Researcher: The target is a YhcH/YjgK/YiaL family protein from Peptostreptococcaceae.

Target sequence: MIYNKFSYKKFEEEFLQKIFEFLEKNDVSKFENGRYDIDKDNLFLNIATYNTTTPENRVWEAHKEYIDVHMMIKGKEKMCTAFIENVNITEYHEDSDYVEISDIKGDISQIVLNEGEYLVCYPQDVHKTACIVEKEEEVKKAIFKVRV

Starting minibinder sequence: GMSEAKKKEVLEEAKQIVEEYPNAGEGELKKLLRRFAIKKARAFNVAPAEMMDEMQKAFKALMAIKKKKEQ

This is the structural model for those sequences.
């Protein structure tokens, strides 16, 4: 898991450098919601608008085939995190790349993701997204998907 | 956001789930709908969080209709 800002221009991964270059050329705040292919299925972007909600209305998730890079465009959300070895897995849904989790076996961590901040979730980084920070609010988010 | 056509499709899927499980409590229905939302997000070309948000809205609308009919 990597929690950082693109403005620091120090990237631990080649894909972060590629995403930064894309962001330098494209004002994603002006993108309509939907999927944008940057390098076909190897690197794509989802632009999403939704309301944050209480944690009990969200699910824990992980992905095997993709790394997630979550970046807030507008607003903020809380992301809850746990490591894959500390959860109970129900099933892997291959068609959606969704690791279904029934519960967490231990402590969780929480990150408040603010505008211009990003969070990298590798396959071992179990996460619950779209949780309220202070109150329900509409947010806009960029989610980059990087094939493992 | 999600197109009006996709929102309508989400509502129909939510309705089908509610009808398929007539004896399920509200808590169980919410879990089924969240599970469906995240599984189908890719097929709808939307992020999981956006799909779950739309499914929650659909469920709220269906429950309001059900409560009105029970009056």
């Amino acid at each position: 898991m990597i929690y950082n800002k693109f403005s620091y221009k120090k990237f631990e991964e080649e894909f972060l450098q590629k995403i930064f270059e894309f962001l330098e050329k494209n004002d994603v705040s002006k993108f309509e919601n939907g999927r944008y292919d940057i390098d076909k299925d190897n690197l794509f972007l989802n632009i999403a608008t939704y309301n944050t909600t209480t944690p009990e209305n969200r699910v824990w998730e992980a992905h095997k085939e993709y790394i997630d890079v979550h970046m807030m465009i507008k607003g903020k959300e809380k992301m809850c995190t746990a490591f894959i070895e500390n959860v109970n897995i129900t099933e892997y849904h291959e068609d959606s790349d969704y690791v279904e989790i029934s519960d967490i076996k231990g402590d969780i961590s929480q990150i408040v993701l603010n505008e211009g901040e990003y969070l990298v979730c590798y396959p071992q980084d179990v996460h619950k997204t779209a949780c309220i920070v202070e109150k329900e609010e509409e947010v806009k988010k960029a989610i980059f998907k990087v094939r493992v | 956001g999600m197109s009006e056509a996709k929102k309508k499709e989400v509502l129909e899927e939510a309705k089908q789930i509610v009808e398929e499980y007539p004896n399920a409590g509200e808590g169980e229905l919410k879990k089924l709908l969240r599970r469906f939302a995240i599984k189908k997000a890719r097929a709808f070309n939307v992020a999981p969080a956006e799909m779950m948000d739309e499914m929650q809205k659909a469920f709220k609308a269906l429950m309001a209709i059900k409560k009105k009919k029970e009056q």

Modeller: All structures and binding effects here are computed predictions, not measurements.

Researcher: The first step is R42V+E50F. Binder R42 rests against target S96, while binder E50 hydrogen-bonds to target N33 and touches A48 and Y50. Would binding get stronger?

Modeller: No, it is predicted to weaken greatly, with no reliable pose. Phenylalanine cannot make glutamate's hydrogen bond, which may matter, though either edit could be responsible.

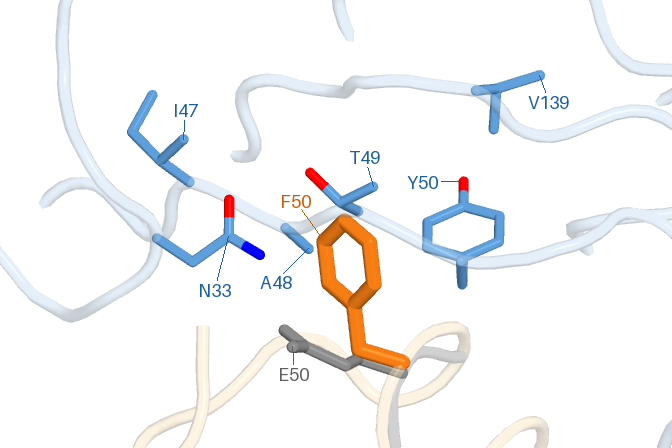
E50F overlaid on the earlier pose near target N33, A48 and Y50, with the old side chain gray, the new orange and target residues blue. In every panel, a dashed line is a polar contact in that particular model; the discussion ignores those that don't recur across predictions.

Researcher: What is your verdict on G1N+R42K? Binder G1 grazes target N33, and binder R42 meets target S96.

Modeller: Unfavourable; predicted binding goes down and the placement is uncertain. Lysine keeps the charge, so arginine's shape may count, unless G1N is the cause.

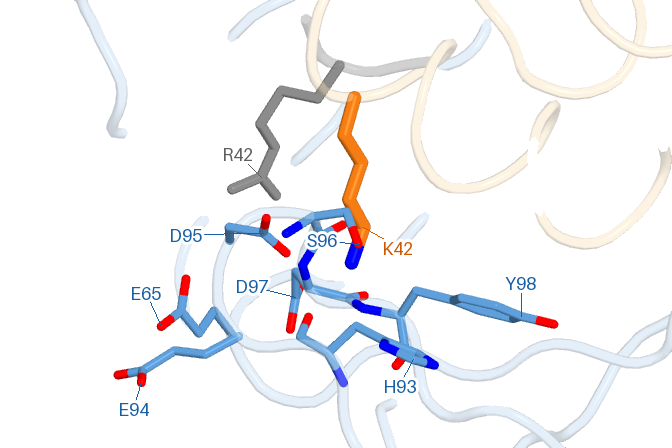
R42K overlaid on the earlier pose near target D95, S96 and Y98.

Researcher: What's G1H+D53Q likely to do? Binder G1 brushes target N33; binder D53 touches target Y50 and N51, hydrogen-bonding to the latter's backbone.

Modeller: Likely diminish binding sharply, leaving no convincing pose. The backbone bond may need short aspartate, although D53Q is not isolated.

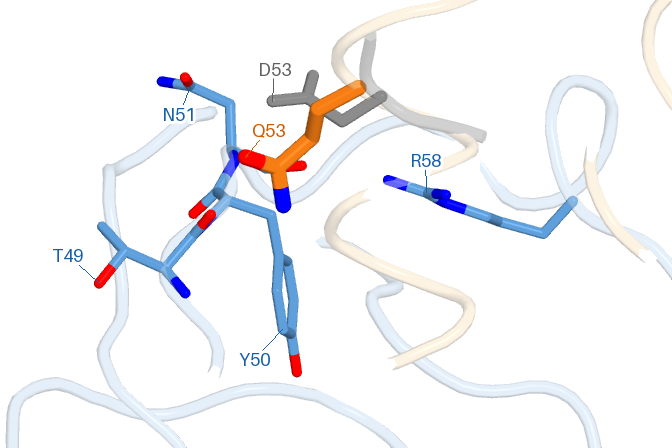
D53Q overlaid on the earlier pose near target Y50 and N51.

Researcher: Binder R35 forms salt bridges with target E91 and E100, and binder K39 lies against target H93 and Y98. Should R35K+K39H keep, gain or lose binding?

Modeller: It is likely to lose a great deal, and no clear pose emerges. Lysine offers fewer hydrogen bonds than arginine, and histidine is mostly uncharged, so both may suit this acidic region less.

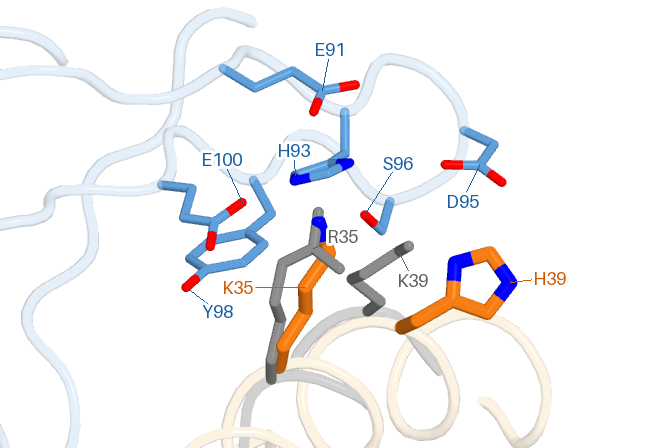
R35K+K39H overlaid on the earlier pose near target E91, H93, Y98 and E100.

Researcher: Binder loop residue N45 skims target G34 and R35. Would N45Q strengthen binding?

Modeller: Yes, it is predicted to, and this becomes the current lead. The longer glutamine only skims the same residues, so contacts don't explain the gain.

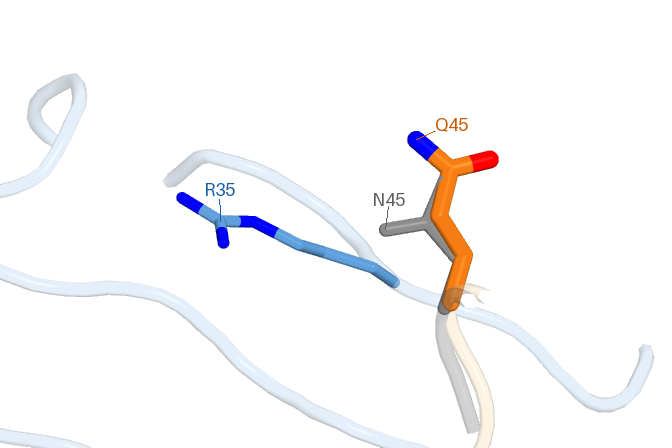
N45Q beside target R35.

Researcher: How would you judge I38K+A49D on that lead? Binder I38 sits against target V59, E61 and Y98, and binder A49 against target Y50.

Modeller: Very unfavourable; modelled binding plunges, without a dependable pose. Two nonpolar contacts become charged, and either could be costly to bury.

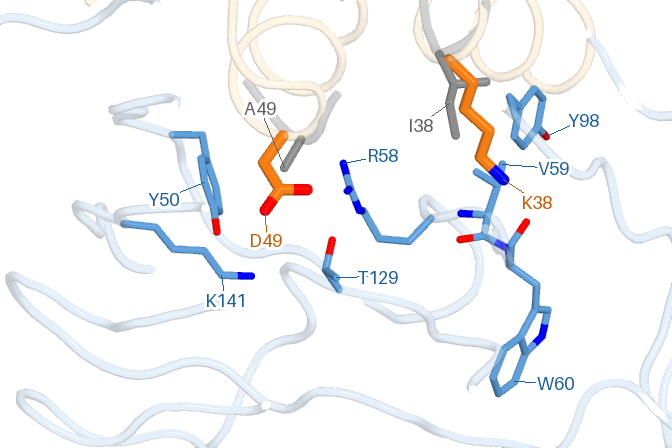
I38K+A49D overlaid on the earlier pose near target Y50, R58, V59 and Y98.

Researcher: What's A49D alone likely to do, replacing the alanine against target Y50?

Modeller: Likely diminish binding greatly. With no trustworthy pose the cause is unclear, but aspartate seems poorly accommodated in the current lead.

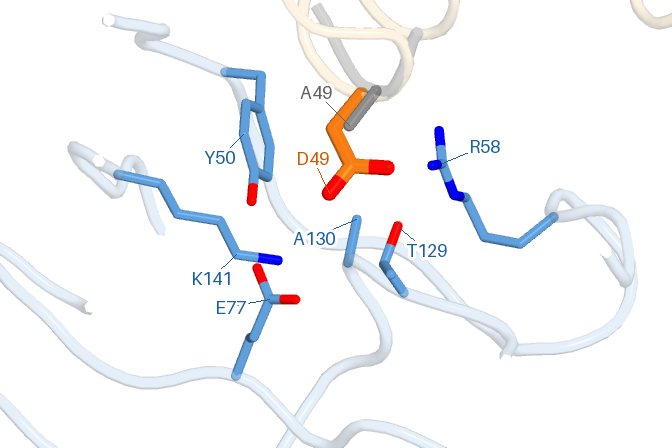
A49D overlaid on the earlier pose near target Y50, R58 and K141.

Researcher: Binder R34 lies along target N57, R58 and V59. Is R34E expected to keep, gain or lose binding?

Modeller: Likely to lose it, despite a salt bridge to target R58 and a hydrogen bond to target V59's backbone. Losses elsewhere may outweigh these: binder R35, I38 and E50 lose target E91, E61 and A48, respectively.

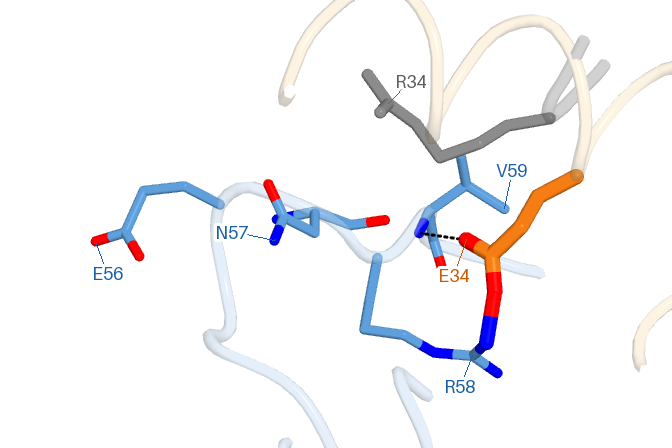
R34E beside target N57, R58 and V59.

Researcher: Would binding strengthen with I38K alone, where isoleucine meets target V59, E61 and Y98?

Modeller: No, predicted binding weakens severely, and the binder has no settled position. Although target E61 is acidic, this spot probably needs nonpolar packing more than a positive charge.

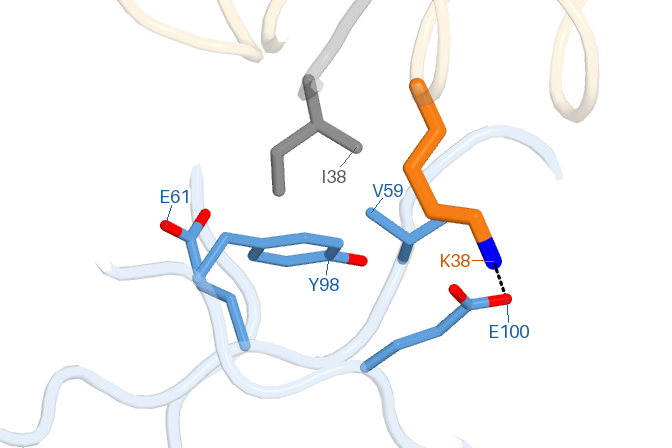
I38K near target V59, E61 and Y98.

Researcher: What verdict would you give R35H, replacing the binder arginine that pairs with target E91 and E100?

Modeller: Unfavourable; computed binding goes down. Histidine touches target V59 and E100 and hydrogen-bonds to Y98, which probably cannot repay the lost salt bridges. Binder E50 also leaves target Y50.

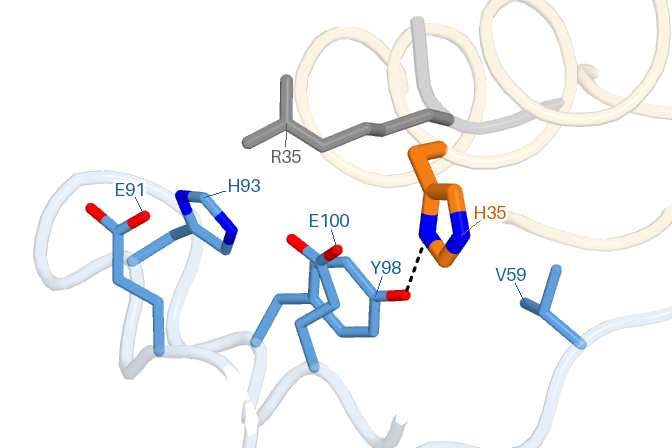
R35H among target V59, E91, Y98 and E100.

Researcher: What should I38K+M52Q do? Binder I38 contacts target V59, E61 and Y98, and binder M52 contacts target R58 and V59.

Modeller: Likely diminish binding heavily, with the pose unresolved. I38K does that alone, so this says little about M52Q.

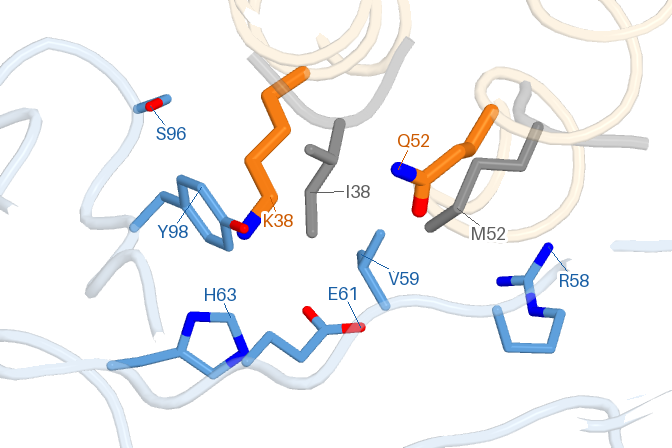
I38K+M52Q near target R58, V59, E61 and Y98.

Researcher: Would R35N keep, gain or lose binding, given that arginine's bridges to target E91 and E100?

Modeller: Likely lose it. Asparagine scarcely reaches target E100, and binder I38, K39 and E50 lose target E61, Y98 and Y50, respectively. As with histidine, length and charge appear to be missed.

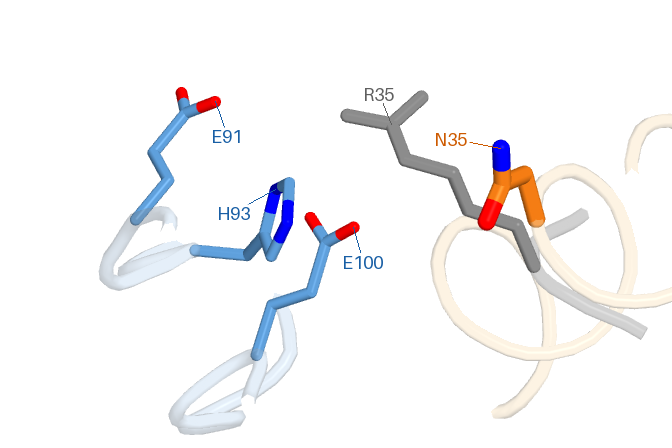
R35N near target E91, H93 and E100.

Researcher: If the binder carried R34I+A49D, would binding get stronger? Its R34 touches target N57, R58 and V59, and its A49 touches target Y50.

Modeller: Yes, much stronger by prediction, so both edits join N45Q in the current lead. Binder I34 rests on target V59. Binder D49 keeps target Y50, forms salt bridges with R58 and K141, and hydrogen-bonds to T129 and, through its own backbone, R58. Binder K30 and A47 gain target N57 and N46, while contacts with target E91, E61 and Y98 thin out and binder R42 nears the like-charged target R35.

Since A49D alone is strongly unfavourable, its value depends on binder position 34. Perhaps removing arginine there frees target R58 to pair with the aspartate.

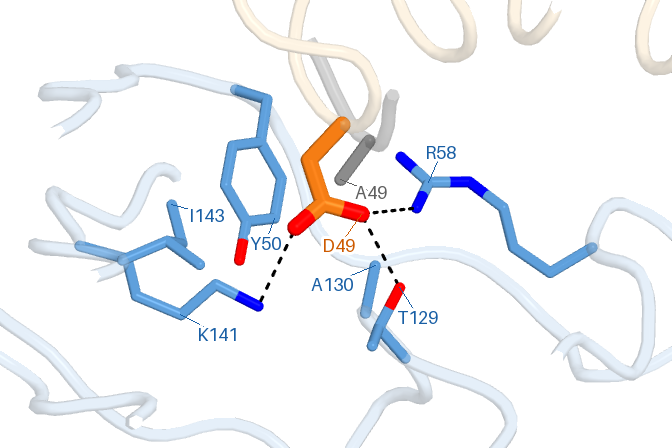
A49D among target Y50, R58, T129 and K141.

Researcher: Binder R35 now bridges to target E100, and binder K39 touches target H93. Your verdict on R35E+K39Y?

Modeller: Strongly unfavourable; predicted binding falls and the pose changes. Binder E35 pairs with target R58 and hydrogen-bonds to V59's backbone, while binder Y39 finds no lasting contact. Repulsion from target E100 may contribute.

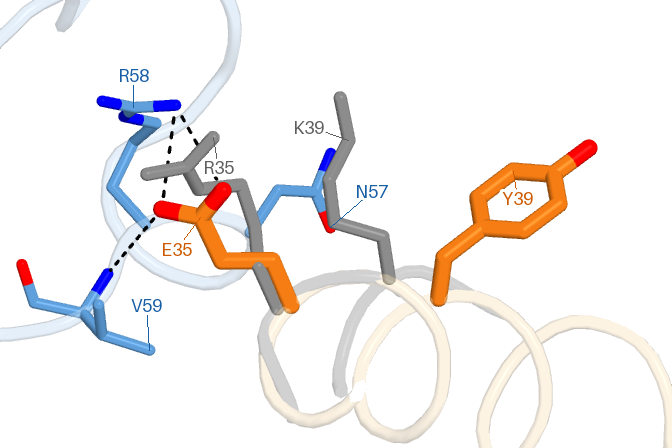
R35E+K39Y near target N57, R58 and V59, with the old binder overlaid on the new pose.

Researcher: What's I38D+K39Y likely to do? Binder I38 leans on target Y98, and binder K39 on target H93.

Modeller: Likely diminish binding drastically, with no credible pose. As with I38K, charge at binder position 38 may spoil the packing, though tyrosine could share the blame.

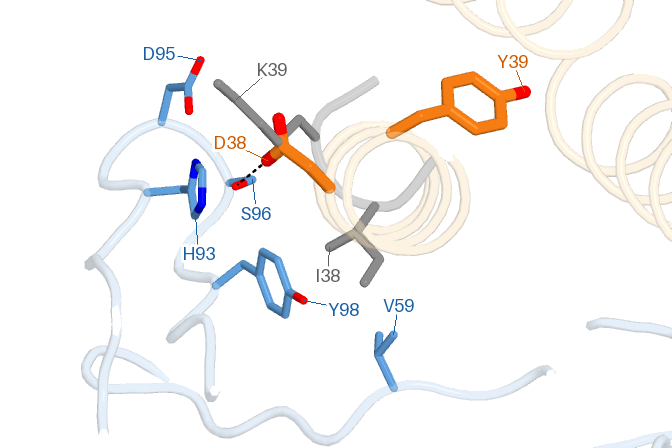
I38D+K39Y near target V59, H93 and Y98.

Researcher: Binder K39 touches target H93, and binder E50 hydrogen-bonds to target N33 and T49's backbone. Should K39R+E50D keep, gain or lose binding?

Modeller: A large loss is likely, and the placement is unclear. Both charges are preserved, suggesting that length or shape matters at one or both positions.

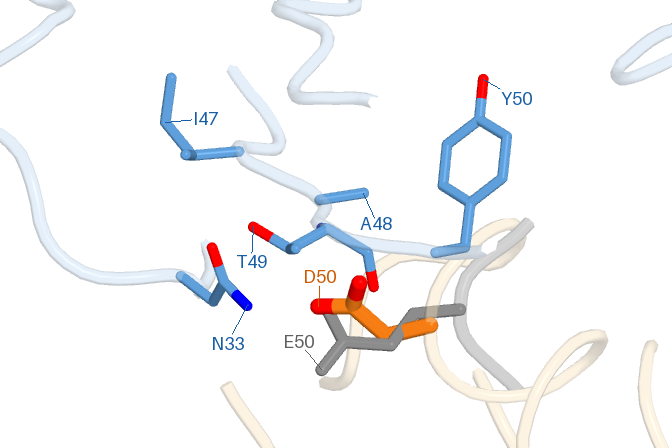
E50D overlaid on the earlier pose near target N33 and T49.

Researcher: Would I34F+Q56I strengthen binding? Binder I34 touches target V59; binder Q56 hydrogen-bonds to target T53 and touches N57.

Modeller: No, predicted binding stays about the same, so the current lead stands. Binder F34 spans target N57, R58 and V59, while binder I56 keeps N57 but loses the hydrogen bond, so the effects may cancel. Binder K39 also trades target H93 for D95.

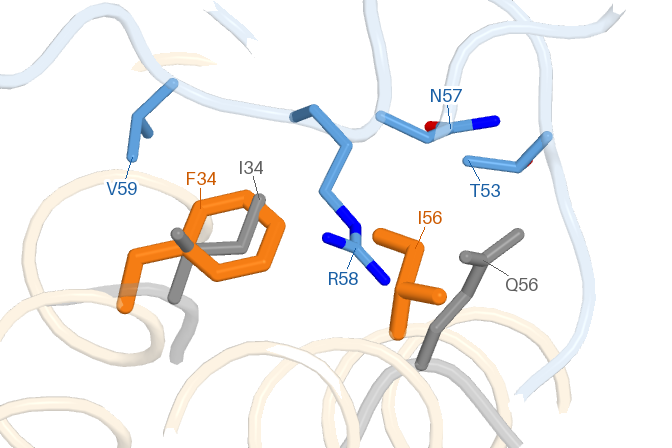
I34F+Q56I beside target T53, N57, R58 and V59.

Researcher: What is your verdict on K30R+M52Q? Binder K30 hydrogen-bonds to target N57, and binder M52 rests against target R58.

Modeller: Favourable; predicted binding goes up, and both edits are kept. Binder R30 retains the hydrogen bond and adds packing against target E56 and N57, while binder Q52 still meets target R58. Binder R35 gains target V59, Y98 and a hydrogen bond to I101's backbone. These additions may explain the gain, but neither edit can be credited alone.

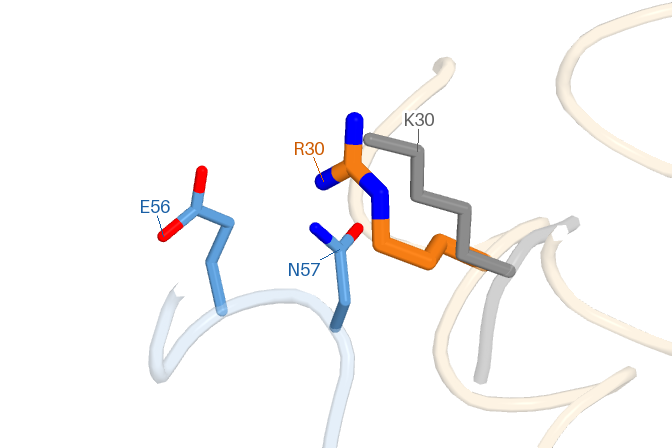
K30R beside target E56 and N57.

Researcher: Which design is best overall?

Modeller: The one carrying K30R+R34I+N45Q+A49D+M52Q, predicted to bind far better than the start, with a confidently modelled interface.

Its sequence: GMSEAKKKEVLEEAKQIVEEYPNAGEGELRKLLIRFAIKKARAFQVAPDEMQDEMQKAFKALMAIKKKKEQ

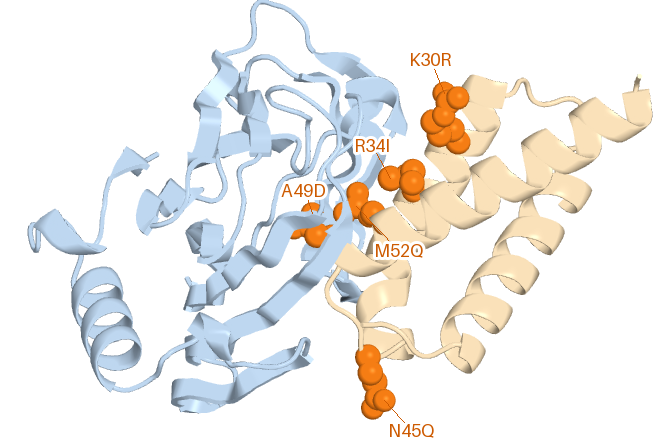
The final complex, with the target pale blue, the binder pale orange and side chains differing from the start as orange spheres.

Researcher: What does this target want from a binder?

Modeller: On the binder's second helix, the predictions favour arginine at 35 for target E100, nonpolar isoleucine at 38 for target Y98, and a hydrophobic residue at 34 for target V59. On the third, they favour aspartate at 49 for target R58 and K141, with isoleucine rather than arginine at 34. Binder R30 and Q52 are favoured as a pair, as is Q45 in the loop.

They also support keeping binder K39, R42, E50 and D53, though only combined edits speak to those. They argue against charge at binder position 38, shorter or acidic residues at 35, and assuming that a swap is harmless because it preserves charge.